Q: The target is the bacterial flagellar secretion chaperone FliS: MQNISYAHNAYRSIDIGSLSPLDLIIKLYDGAISFLSKAAVGIEKKDKIAKINYINKTRMILEELLSSLNVEAGGEVALHLQDLYTYMIVELTRANANNSIDKVYHVQDLMRTLKSAWQEIKITNTPVSESYAIKSINSSH

The first template is a 64-residue minibinder: MSKKEMEKFAKDIAKLLKKNPPNINKIINKPIDFEKIIEQFDEDDDEFDDEKKAFKKLLKKLKK

This is the structural model for those sequences.
Amino acid sequence: MQNISYAHNAYRSIDIGSLSPLDLIIKLYDGAISFLSKAAVGIEKKDKIAKINYINKTRMILEELLSSLNVEAGGEVALHLQDLYTYMIVELTRANANNSIDKVYHVQDLMRTLKSAWQEIKITNTPVSESYAIKSINSSH
Amino acid sequence: MSKKEMEKFAKDIAKLLKKNPPNINKIINKPIDFEKIIEQFDEDDDEFDDEKKAFKKLLKKLKK
Repeated sequence: MQNISYAHNAYRSIDIGSLSPLDLIIKLYDGAISFLSKAAVGIEKKDKIAKINYINKTRMILEELLSSLNVEAGGEVALHLQDLYTYMIVELTRANANNSIDKVYHVQDLMRTLKSAWQEIKITNTPVSESYAIKSINSSH
Repeated sequence: MSKKEMEKFAKDIAKLLKKNPPNINKIINKPIDFEKIIEQFDEDDDEFDDEKKAFKKLLKKLKK
């Protein structure tokens, strides 16, 4: 059957520009990584309002990513992601309580590691490749 | 768990994702509630700007 991926569900209630789930995941990771940079600046400048705001926005993204996982059908990877997202949420709660810029950067680095994998999957599954694949991920060559 | 253990764990997950690229619809089987996220982030400057615009268009369609 020539089902278009857009038509494979009964009708998606949010249809944000017909973005694929992979596109949404990558967008959410980009937002979270950017928010964590702003949270780190907030900690550095002792701006508690900015710190709390951007940590909470990141936690909200992580909670949505976590709740969207299908741990029953998604196999080992879904279970591992569940554990990792749960760890990140706890670490950000601790970073907020203790003003720990190191924990903010730690979570950000974890998200960058996963984002690079999602992006590689997207590039592999897309007929048209993008030429930005090496810019920030591999610094070795 | 230490930071270094969690860093390795994240790298191992990344390898699993790439080695056997999953059907994303099996991993992410519940719709991401992007509307909830976008509503909370209206104050932010650049993050999700295109998505905020798309979301507002969608809301206008659904109201009519």

Where does it sit?

A: Binder helix 1 lies against target H80, L84, L114 and W118. A loop crosses target S68 and N70, then helices 2 and 3 cover the surface around target L28, F35 and I61. All structures and binding effects here are computed, not measured.

Q: Is the variant with M6I, I27V and E51Q predicted to improve on the template?

A: No, it is roughly equal. In helix 1, I6 adds target H106 and L110, and loop residue V27 adds target V77. In helix 3, Q51 loses the salt bridge to target K27, perhaps offsetting that packing.

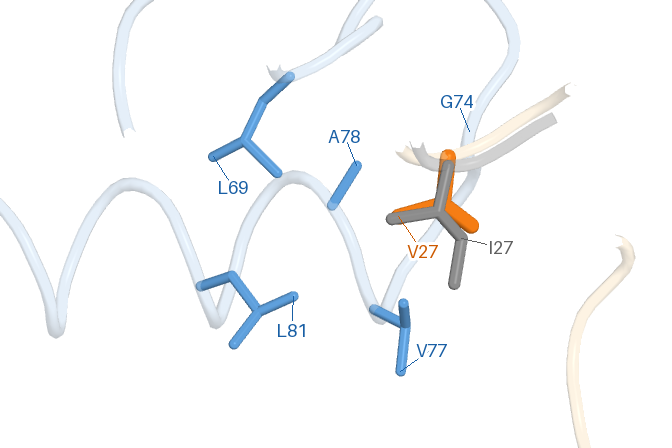
I27V near target V77 and A78, with the old side chain gray, the new one orange and target residues blue. Dashes in these pictures mark polar contacts in a single prediction; the discussion ignores those that don't recur across predictions.

Q: Would I24E, E35K and F41M be expected to raise or lower binding?

A: Neither, most likely. Loop residue E24 trades target W118 for L22. In helix 2, K35 picks up target H8, Y11 and R12, while M41 gives up target M60 and I61.

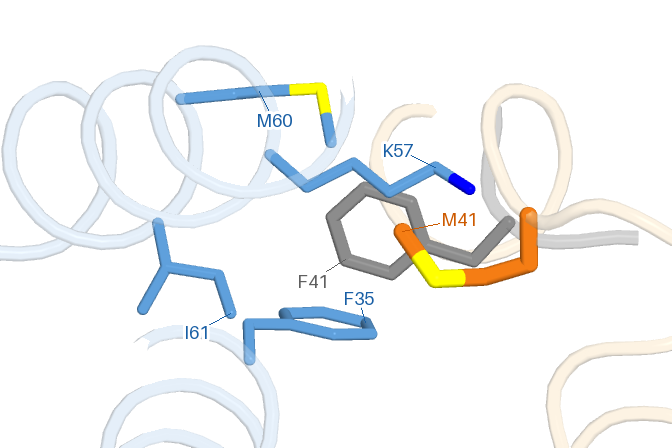
F41M beside target F35, K57, M60 and I61.

Q: Say what I27V and D33N do to the interaction.

A: Nothing notable; the predicted interaction holds. These loop residues hydrogen-bond to target N70 and E64 through their backbones, which the new side chains leave available.

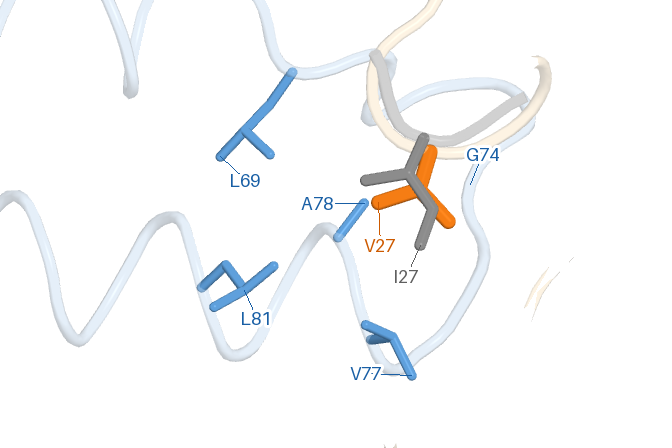
I27V near target L69, V77 and A78.

Q: Are A14L, P31R and D33Y a predicted improvement?

A: No, a large step backward, with no reliable bound structure. The small A14 in helix 1 grazes target T113, L114 and A117, so leucine may crowd them, but either loop change could also be responsible.

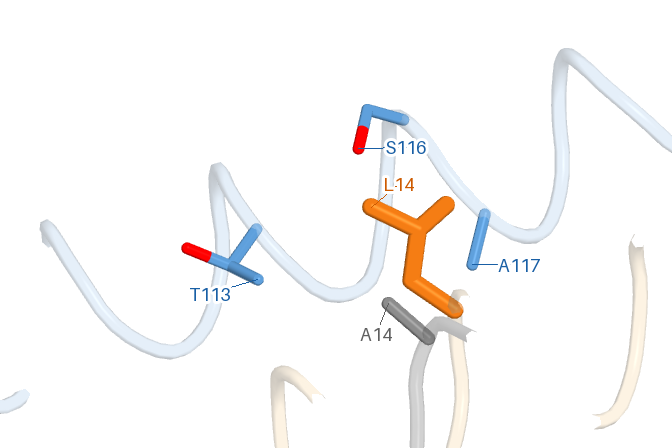
A14L with target T113, S116 and A117.

Q: Should I28N, N29S and I32M raise or lower binding?

A: Raise it, by prediction, so this becomes the template. The binder shifts, and its loop gains hydrogen bonds from N28 to target S68 and from S29 to target N70. Flexible M32 keeps target L28 and exchanges L24 for L65 and S68. Short polar side chains plausibly suit this polar patch, though the three changes share the credit.

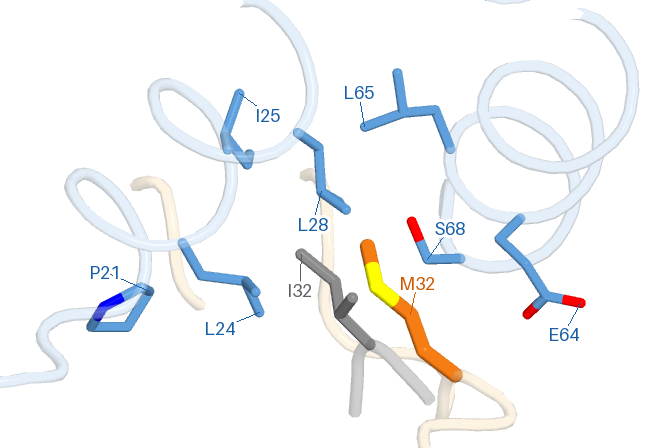
I32M among target L24, L28, L65 and S68.

Q: What do N28D, F41L and L58I do to the interaction?

A: They loosen it greatly in the model. D28 loses the hydrogen bond to target S68. Where F41 spans target L28, G31, F35 and I61, the smaller leucine reaches only F35. In helix 3, I58 still meets target L24.

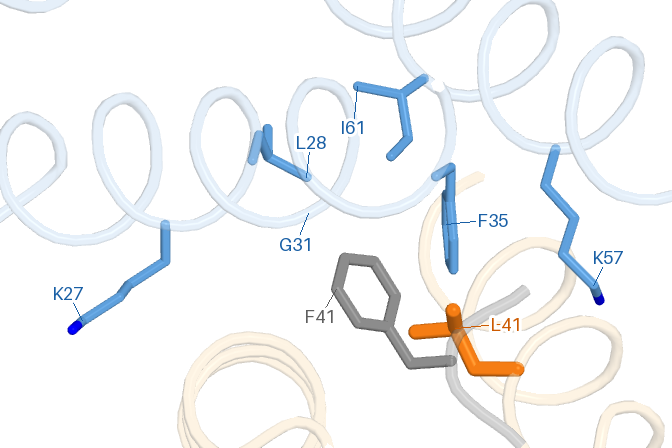
F41L facing target L28, G31, F35 and I61.

Q: Are K3I, F9E and I13Y predicted to beat the template?

A: No, these helix 1 changes are a step backward. I3 keeps target H106, and Y13 adds hydrogen bonds to target L114 and W118. E9 hydrogen-bonds to target H80 but puts negative charge beside target D83, which may outweigh the gains.

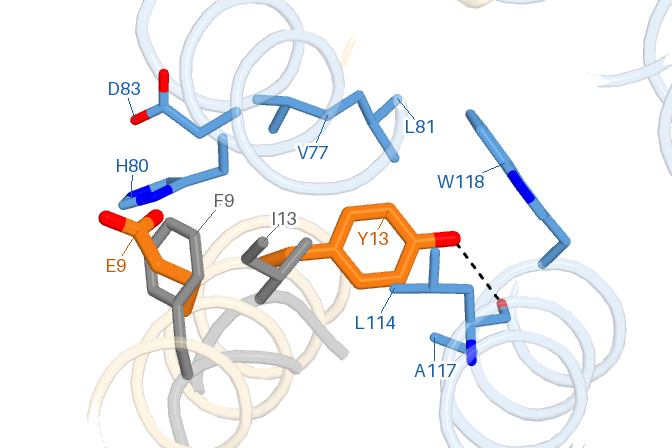
I13Y and F9E near target H80, D83, L114 and W118.

Q: Would K26A, K36L and F55E be expected to raise or lower binding?

A: Lower it, most likely. The binder shifts, position 26 stays peripheral, and L36 loses target M60. In helix 3, E55 abandons target L24, K27 and L28, a largely greasy patch that probably suits a ring better than a carboxylate.

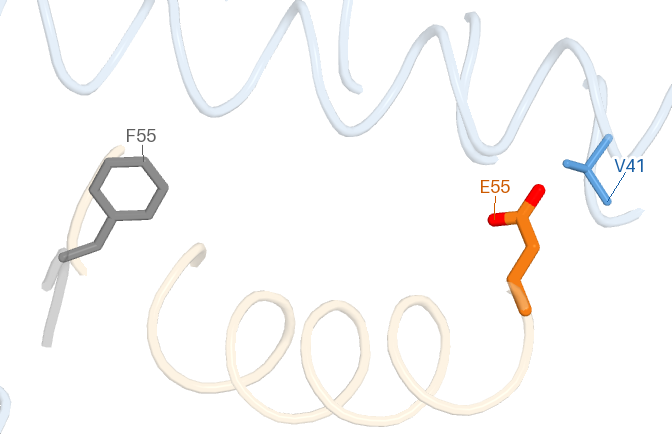
F55E with target V41, the old binder overlaid on the new pose.

Q: Say what M6P, I27V and F55L do.

A: They loosen the modelled interaction. V27 keeps its backbone bond to target N70, but L55 only brushes target L24. P6 still meets target Y87, although proline may disturb helix 1.

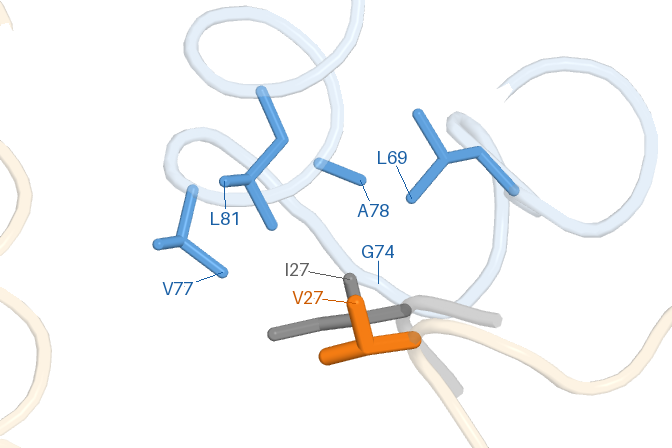
I27V near target G74, V77 and A78.

Q: Is the variant with K26E, N28R and F48Y a predicted improvement?

A: No, a step backward. The binder moves, and E26 remains at the margin. The long R28 loses the hydrogen bond to target S68, suggesting a poor fit, while loop residue Y48 leaves target S34 and F35.

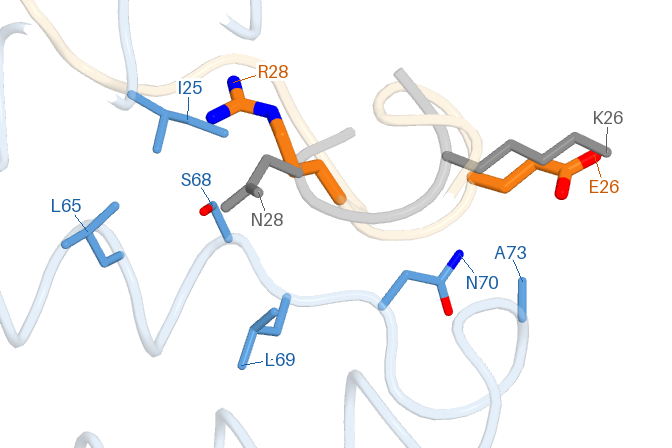
N28R and K26E near target I25, S68, N70 and A73.

Q: Which way would L17K, F41Q and E47R move predicted binding?

A: Far down, leaving no dependable placement. Plausibly, lysine suits the hydrophobic patch at target V77, A117 and W118 poorly, and glutamine cannot replace the binder's F41 ring. R47 also reverses the charge that pairs with target K38.

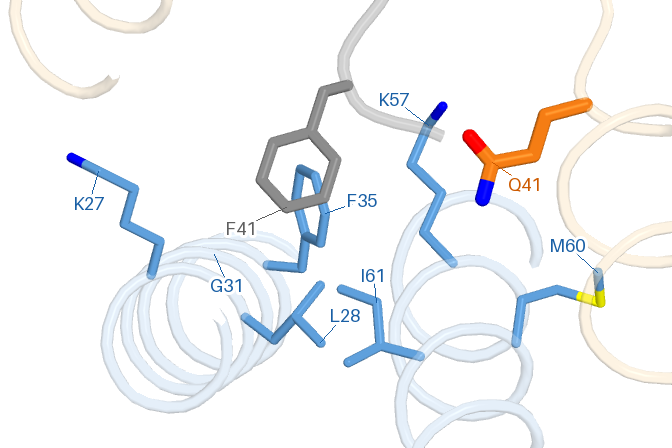
F41Q near target L28, F35 and I61, the variant overlaid on the earlier pose.

Q: What do K3L, F41S and A54R do?

A: They greatly loosen the computed interaction. The binder shifts, with L3 retaining target H106 and R54, in helix 3, losing target K27. S41 makes no lasting contact, probably being too small and polar for the ring's site.

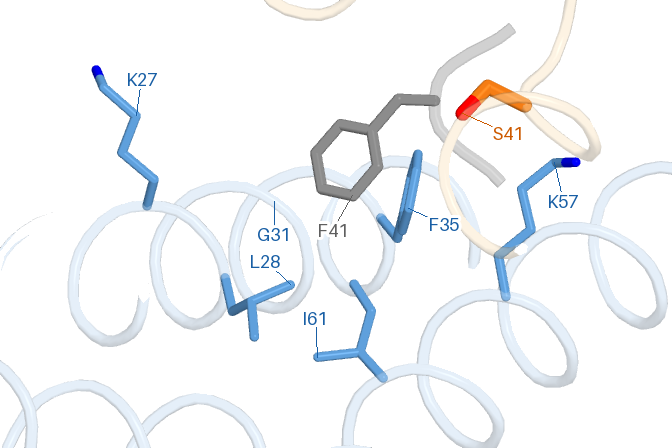
F41S facing target L28, G31, F35 and I61.

Q: Are I27V and E51Q predicted to improve on this template?

A: Yes, and both carry forward. V27 keeps target N70 and V77 and adds A78, while Q51 skims target K27, D30 and G31. Earlier, alongside M6I, this pair brings no gain. One possible difference is that E51 in this template has no salt bridge to lose.

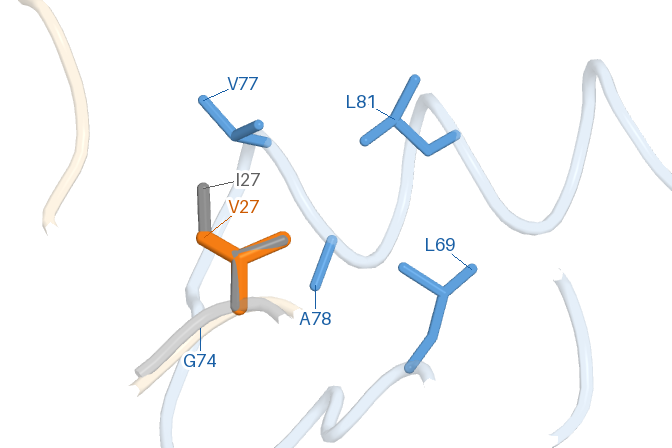
I27V beside target V77, A78 and L81.

Q: Would L17F and K30L be expected to raise or lower binding?

A: Lower it sharply. F17 adds target L81 and I121, and loop residue L30 retains target S68, L69 and N70. Although binder K18 and P21 lose some packing, the contacts do not explain so large a drop.

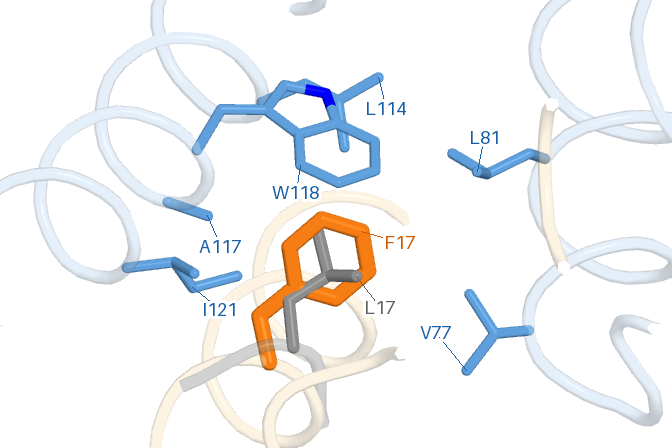
L17F among target V77, L81, W118 and I121.

Q: Say what M6I, D33N and F34Y do.

A: They tighten the predicted interaction, giving a new template. Branched I6 keeps target Y87 and adds the hydrophobic L110. N33 preserves the backbone bond to target E64, while Y34 in helix 2 leaves target L24. The added packing may help, but no change is isolated.

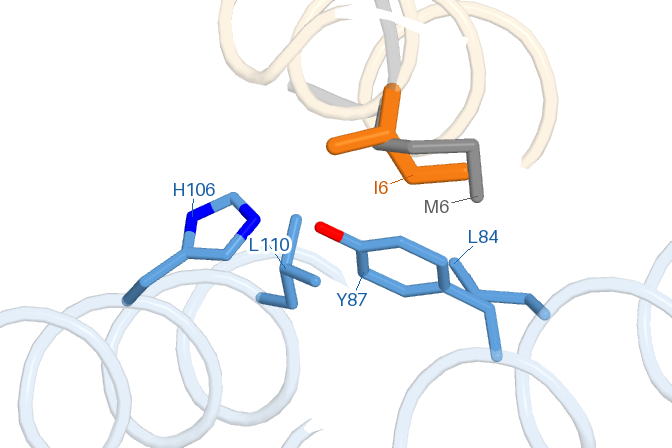
M6I near target Y87, H106 and L110.

Q: Are I6L, K11E and S29A a predicted improvement?

A: No, a step backward. L6 trades target L110 for H106, and E11 in helix 1 still only grazes target T113. Lacking a hydroxyl, A29 loses the hydrogen bond to target N70, a plausible cost.

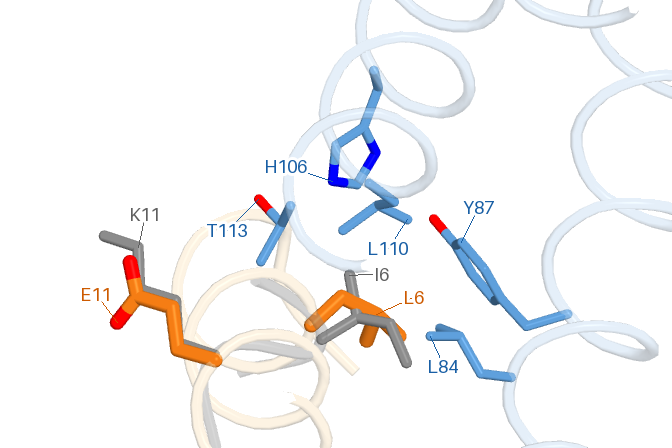
I6L and K11E near target Y87, H106, L110 and T113.

Q: Which design is best overall?

A: The one carrying M6I, I27V, I28N, N29S, I32M, D33N, F34Y and E51Q. It has a confidently modelled interface and is predicted to bind far better than the start: MSKKEIEKFAKDIAKLLKKNPPNINKVNSKPMNYEKIIEQFDEDDDEFDDQKKAFKKLLKKLKK

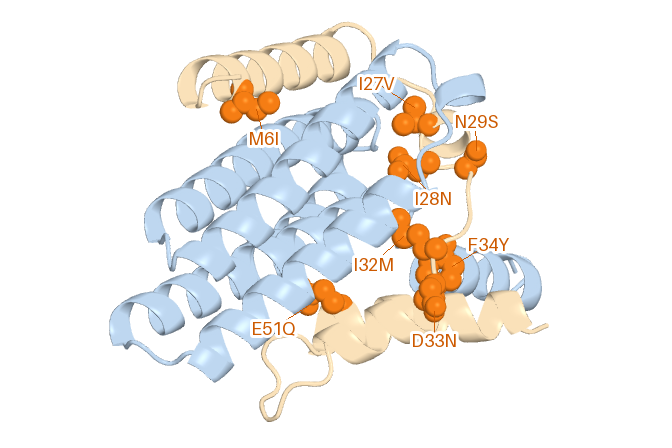
The final complex, with the target pale blue, the binder pale orange and side chains that differ from the start as orange spheres.

Q: What does FliS want from a binder?

A: The predictions favor two hydrophobic faces joined by a hydrogen-bonding loop, though the grouped changes make each preference an inference. On helix 1, binder I6, F9, I13 and L17 cover target Y87, L110, L84, L114 and W118. On the other face, aromatic F41 meets target L28, F35 and I61, supported by binder F48 and F55, while acidic E47 pairs with target K38.

In the loop, they favor backbone bonds to target S68 and N70, short polar side chains at binder positions 28 and 29, and hydrophobic V27 and M32 on either side.

They disfavor variants that replace the rings at 41 or 55 with leucine or polar residues, put charge at 9, 17 or 28, or place proline in helix 1. Extra bulk at 14 or 17 is also suspect, even when, as at 17, it adds contacts.